The target is the large ribosomal subunit protein uL11 from Mycoplasma.

Target sequence: MLFKSANRIAKLELIGGQAKPGPALASLGINMAQFSKDFNEKTSNRQGDRVPVVIEISPSKAFKFQLKTTPTSDLLKKAAGIEKGATNPKGEVVATLPYSKVVEIAQYKLEDSNTDNLDSMISMVMGTARQMGLKIEDKP

Starting nanobody, numbered sequentially along the chain: EVQLVESGGGLVQAGESLRLSCAASGSISILLSMGWYRQPPGKQREGVAAIGSGGSTNYAESVKGRFAISKANAKNTVYLQMNSLRPEDTAVYYCKVDTLHPSYWGQGTQVTVSS

All structures and binding effects here are computed, not measured.

## H101K and S103N

In the nanobody's CDR3, H101 rests against target R46 and Y108, while S103 grazes target K78. The variant's predicted grip is about as tight as that of the parent sequence (the best design so far), which stays. The new lysine only brushes target N45, R46 and D49, but the asparagine hydrogen-bonds to D49 and K78, so a loss and a gain may cancel.

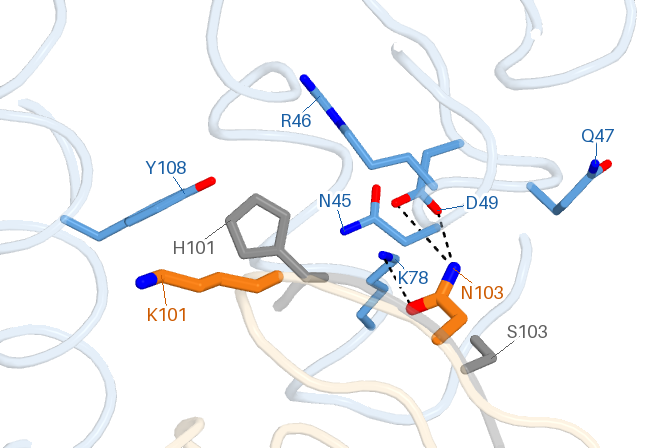
H101K and S103N, with old side chains gray, new ones orange, and target residues including R46, D49, K78 and Y108 blue. In every panel, a dashed line is a polar contact in that particular model; some don't hold up in repeat predictions, and the text doesn't count them.

## L31M, T99I and H101Y

In CDR1, L31 makes a backbone hydrogen bond to target K101. In CDR3, T99 skims target K78 and H101 lies against R46 and Y108. According to the structural model, these substitutions decrease binding. The variant cannot be placed reliably, so there are no contacts to say which is responsible.

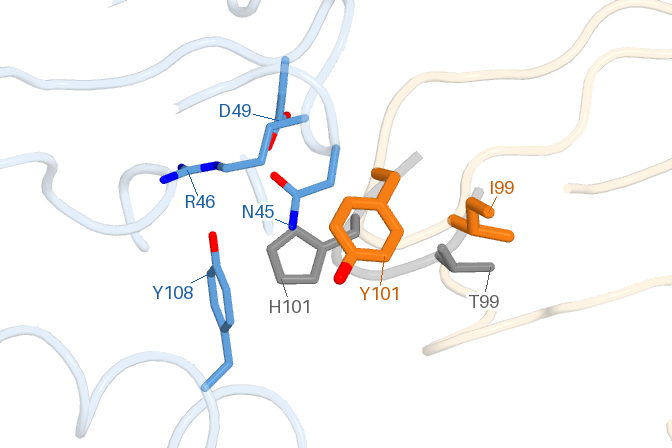
H101Y and T99I near target N45, R46, D49 and Y108.

## T99V and S103D

Both CDR3 hydroxyl residues, T99 and S103, lightly touch target K78. By the model's reckoning, the variant is a weaker binder than the parent sequence, and its pose is uncertain. Aspartate might suit a neighboring lysine, but target D49 is also close to position 103 and could repel it. Losing the threonine hydroxyl may matter too.

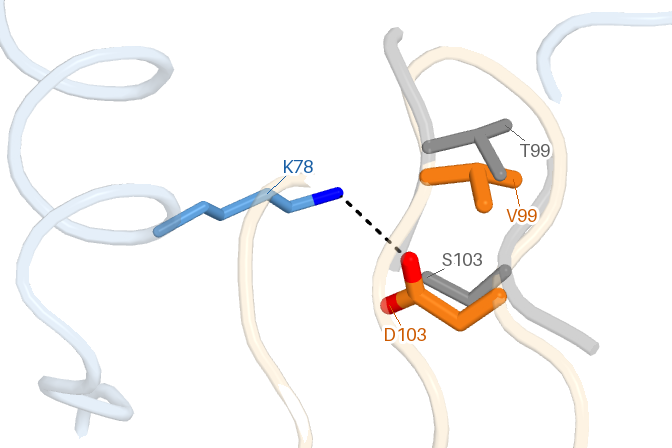
S103D and T99V beside target K78.

## L31G, G52F and H101T

L31 bonds through its backbone to target K101, G52 in CDR2 sits just off target A79, A80 and G81, and H101 contacts R46 and Y108. Following these substitutions, the complex is predicted to be far less stable. No dependable pose emerges. Phenylalanine may not fit where glycine approaches the target, and a new glycine could loosen CDR1, but neither is tested alone.

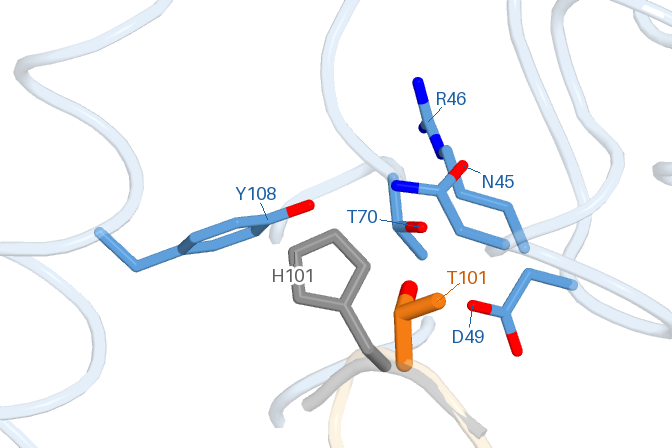
H101T overlaid on the parent's pose, near target R46, D49 and Y108.

## S53L, G54N and S56M

All are in CDR2. S53 makes a backbone-to-backbone hydrogen bond with target A79 and leans on P98 and K101. G54 skirts target residues 96 to 98, and S56 lies on A95 while bonding to the T96 backbone. The modelled interaction loses a great deal of strength, with no trustworthy pose. Every side chain grows, so crowding against the target strand is plausible.

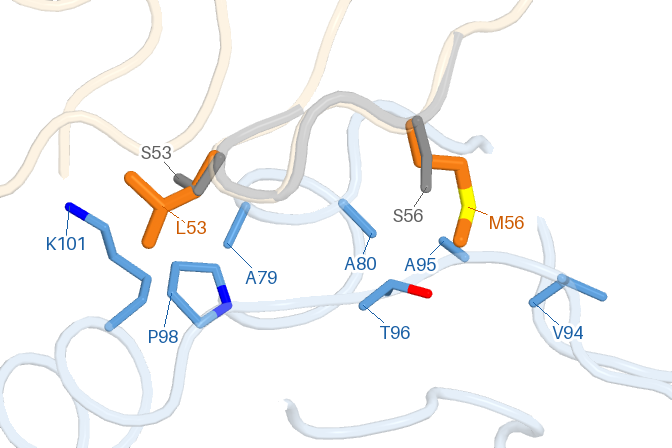
S53L and S56M overlaid on the parent's pose, near target A79, A95, T96, P98 and K101.

## L31I and S103T

L31 contributes its backbone bond to target K101, and S103 its faint contact with K78. The variant's predicted grip is essentially no tighter or looser, so the parent sequence stays. Isoleucine keeps the bond, and threonine merely grazes target Q47, D49 and K78. Elsewhere, nanobody N58 gains a bond to the target G81 backbone while S53 slips off P98. Both swaps are conservative, which probably explains the tie.

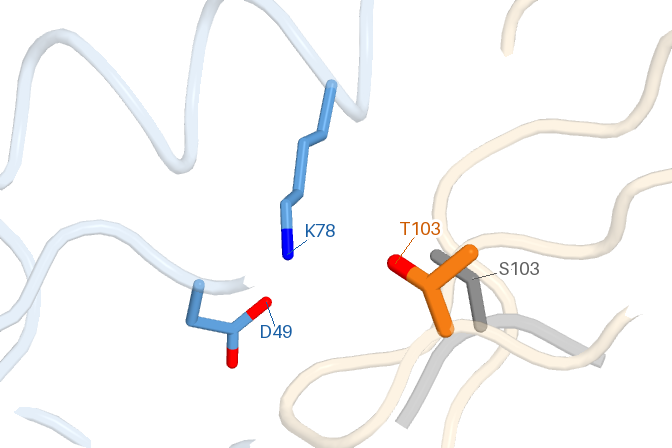
S103T beside target D49 and K78.

## L32F and H101R

L32 in CDR1 nestles against target K78 and A79 on a helix, and H101 against R46 and Y108. The structural model has this pair decreasing binding, and leaves the placement unresolved. The ring may be too bulky for the leucine's site, or the arginine may be repelled by target R46.

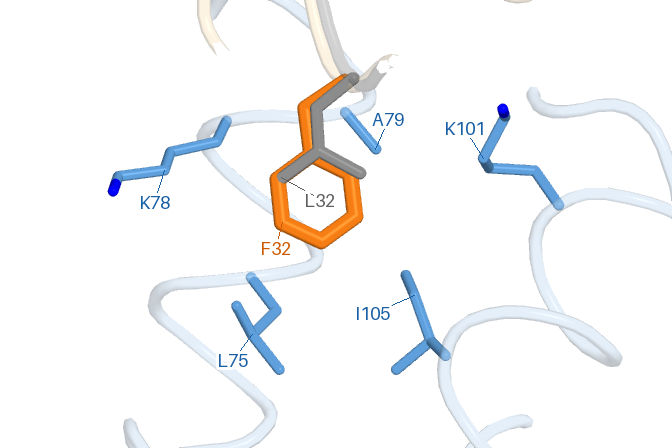
L32F overlaid on the parent's pose, near target L75, K78, A79 and I105.

## I30R and S33P

In CDR1, I30 rests on target E104 and S33 hydrogen-bonds to the backbone of target K78. The model reckons this variant a much weaker binder, and finds no convincing pose. Arginine could in principle pair with E104, but proline has neither a hydroxyl nor a backbone NH to donate, so it may forfeit the K78 bond.

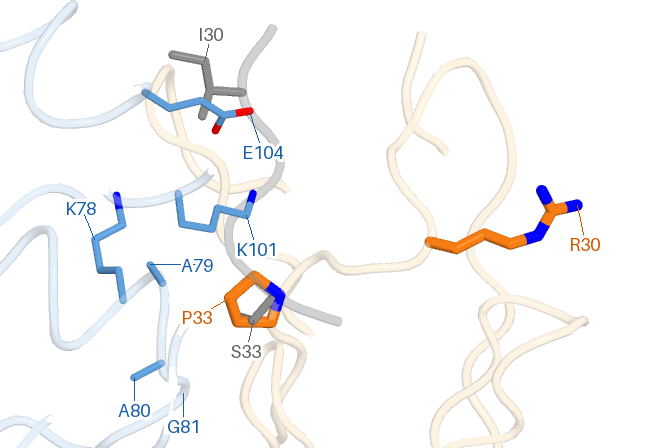
S33P and I30R near target K78, A79, K101 and E104.

## T99G and H101K

T99 has only slight contact with target K78, while H101 meets R46 and Y108. After these substitutions, the computed complex is far less stable and its geometry unclear. H101K was tolerated alongside S103N, so either the asparagine compensated there or glycine harms CDR3 here. Every variant replacing T99 has fared worse, hinting that it supports the loop's shape.

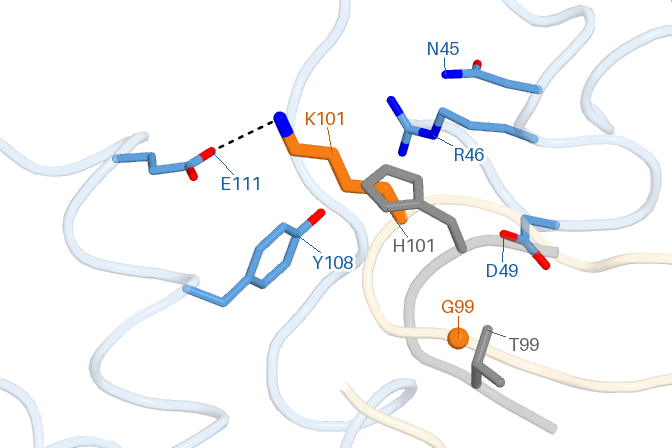
H101K and T99G near target R46, D49, Y108 and E111.

## L31I, S56D and S103N

L31 bonds to target K101 through its backbone, S56 touches A95 and bonds to the T96 backbone, and S103 grazes K78. The predicted interaction gains strength, and this variant becomes the parent sequence.

I31 and D56 preserve their predecessors' contacts, while N103 hydrogen-bonds to target K78. Nanobody T99 adds a backbone bond to K78, although H101 stops packing against Y108. Better anchoring around K78 may be the reason. However, L31I and S103N each appeared in a tie, so S56D or the combination could be what counts.

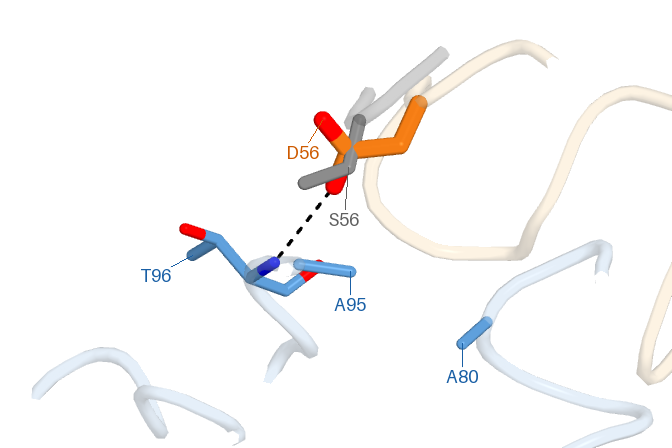
S56D beside target A80, A95 and T96.

## L100A

L100 in CDR3 sits in a hydrophobic patch formed by target L75, I105 and Y108. The variant's grip is predicted to be looser. Alanine still touches Y108 and makes a backbone bond to K78, but no longer packs against L75 or I105. Nanobody L32 reaches I105, H101 returns to Y108, and K96 forms a salt bridge with target E83. These gains apparently cannot replace the leucine's buried surface.

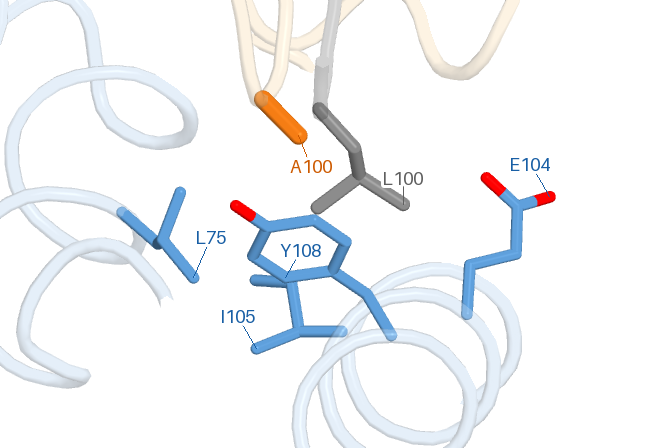
L100A among target L75, E104, I105 and Y108.

## G54L, D98N and L100V

G54 in CDR2 hovers by target A79 and the strand around L97. In CDR3, D98 lies against target K78, and L100 fills the hydrophobic patch. According to the model, binding decreases sharply, and no reliable pose remains. Each substitution has a possible cost: bulk beside the strand, lost negative charge beside a lysine, and a shorter reach into the patch.

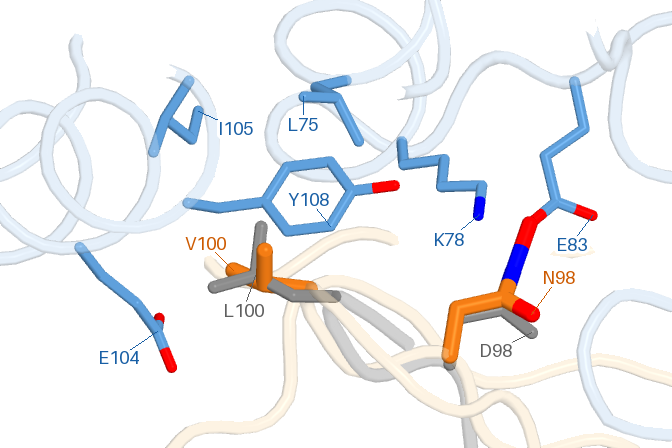
L100V and D98N near target L75, K78, E83, I105 and Y108.

## I30V and H101Q

I30 contacts target E104, while H101 now lies against R46 and hydrogen-bonds to Y108. By the model's reckoning, this is a stronger binder, and it becomes the parent sequence. V30 and Q101 make the same contacts as the residues they replace, so contacts do not explain the gain. A flexible, neutral amide may suit the space beside R46, but the valine could equally be responsible.

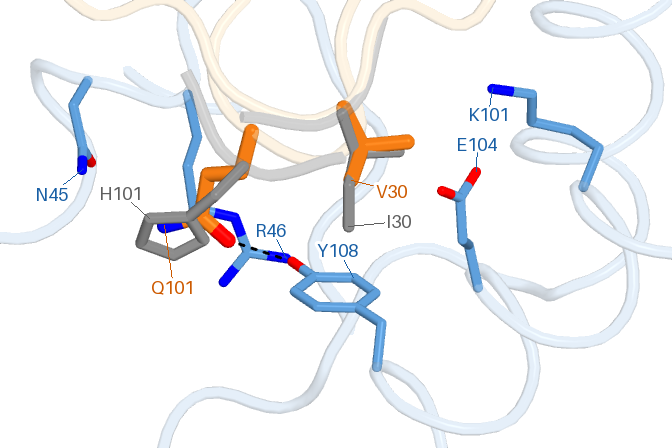
H101Q and I30V near target R46, K101, E104 and Y108.

## D56S and N103L

D56 touches target A95 and bonds to the T96 backbone, and N103 hydrogen-bonds to both D49 and K78. With these substitutions, the modelled complex is much less stable and cannot be positioned with confidence. Serine made the same contacts at 56 earlier, whereas leucine's side chain cannot bond to either charged partner. That points toward N103L, though the reversion may contribute.

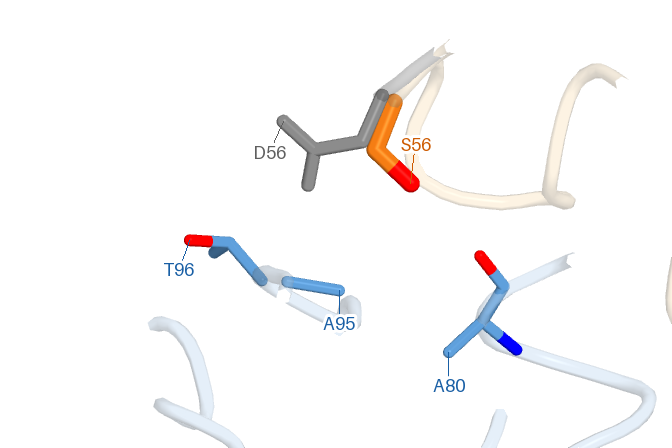
D56S overlaid on the parent's pose, beside target A80, A95 and T96.

## N58D

N58 in CDR2 hydrogen-bonds to the backbone of target G81. The variant's interaction is predicted to lose strength. The bond disappears, and aspartate only brushes the target loop from G81 to K84. The likely reason is that asparagine can donate a hydrogen to a backbone carbonyl and charged aspartate cannot. Target E83 may also repel it.

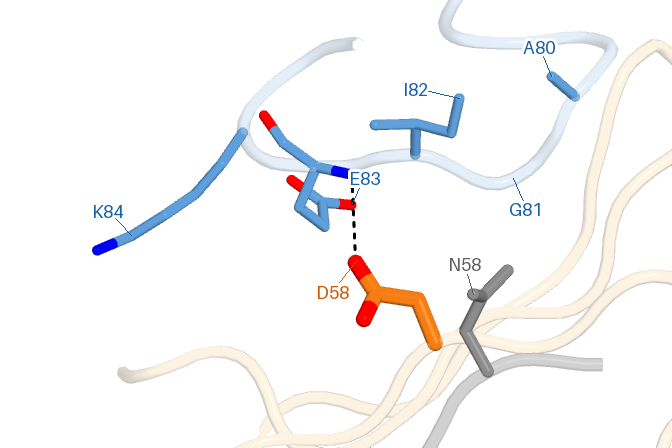
N58D beside target G81, I82, E83 and K84.

## S53A

S53 in CDR2 pairs backbone to backbone with target A79 and rests on P98 and K101. The computed grip is about the same as before, and the parent sequence is kept. Alanine retains all these contacts, so the hydroxyl seems dispensable. Given the earlier variant with leucine here, small size may matter more.

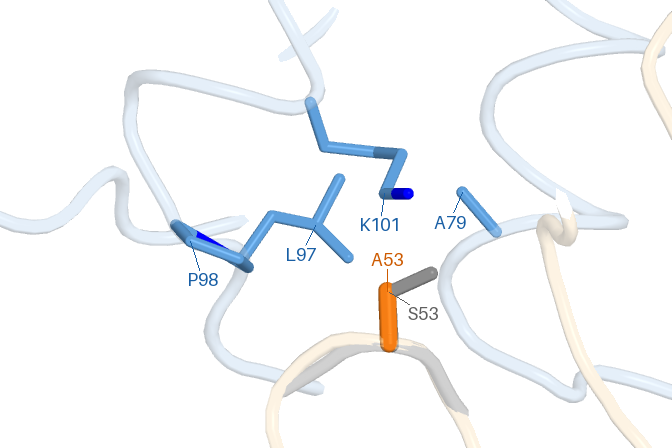
S53A near target A79, L97, P98 and K101.

## P102G

P102 in CDR3 lies against target N45. According to the structural model, P102G increases binding, and it is carried forward.

Glycine itself hardly touches target N45 and R46, but its neighbors rearrange. Nanobody D98 forms a salt bridge with target K78, and L100 gains a backbone bond to Y108. On the other hand, nanobody K96 comes close to the like-charged K78, T99 loses its bond to K78, Q101 leaves R46, and L32 leaves target K101. Removing proline's rigid ring probably lets CDR3 settle into a better overall fit.

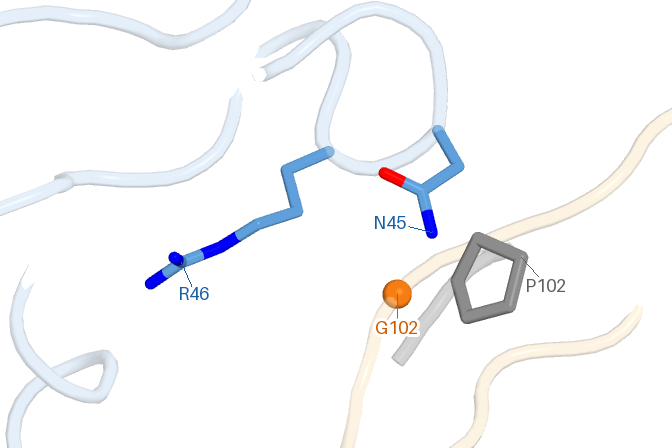
P102G beside target N45 and R46.

## What the target wants

The best design carries I30V, L31I, S56D, H101Q, P102G and S103N. It is predicted to bind far better than the starting nanobody, though its modelled interface is only moderately certain.

Final sequence: EVQLVESGGGLVQAGESLRLSCAASGSISVILSMGWYRQPPGKQREGVAAIGSGGDTNYAESVKGRFAISKANAKNTVYLQMNSLRPEDTAVYYCKVDTLQGNYWGQGTQVTVSS

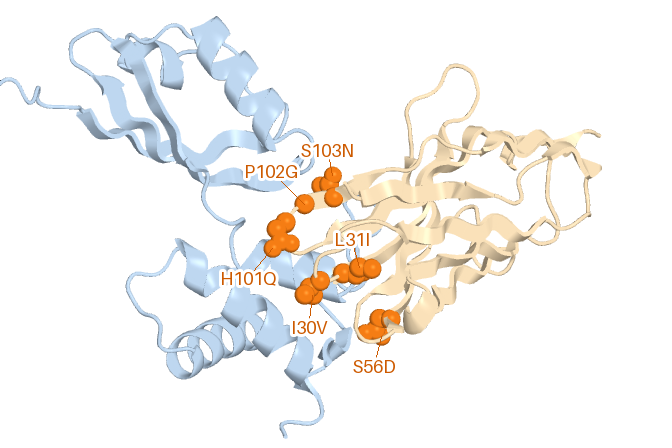
The final complex, with the target pale blue, the nanobody pale orange and the substituted side chains as orange spheres.

The predictions favor an aliphatic center: nanobody L100 against target L75, I105 and Y108, and L32 against L75, K78 and A79. Around it, nanobody S33, S53, D56 and N58 bond to the target backbone at K78, A79, T96 and G81, respectively. Position 58 appears to need a hydrogen-bond donor, while 53 accepts serine or alanine. In CDR1, V30 packs against target K101 and E104, and I31 bonds to K101 through its backbone.

In CDR3, the model favors acidic D98 beside target K78, flexible glycine at 102, and neutral amides at 101 and 103, which end up against target Y108 and the region from N45 to D49, respectively.

The clearest things to avoid are alanine at 100 and aspartate at 58, each predicted to weaken binding alone. Combined substitutions also argue, less directly, against bulk at 32 and 52 to 54, proline at 33, replacing T99, and leucine or aspartate at 103.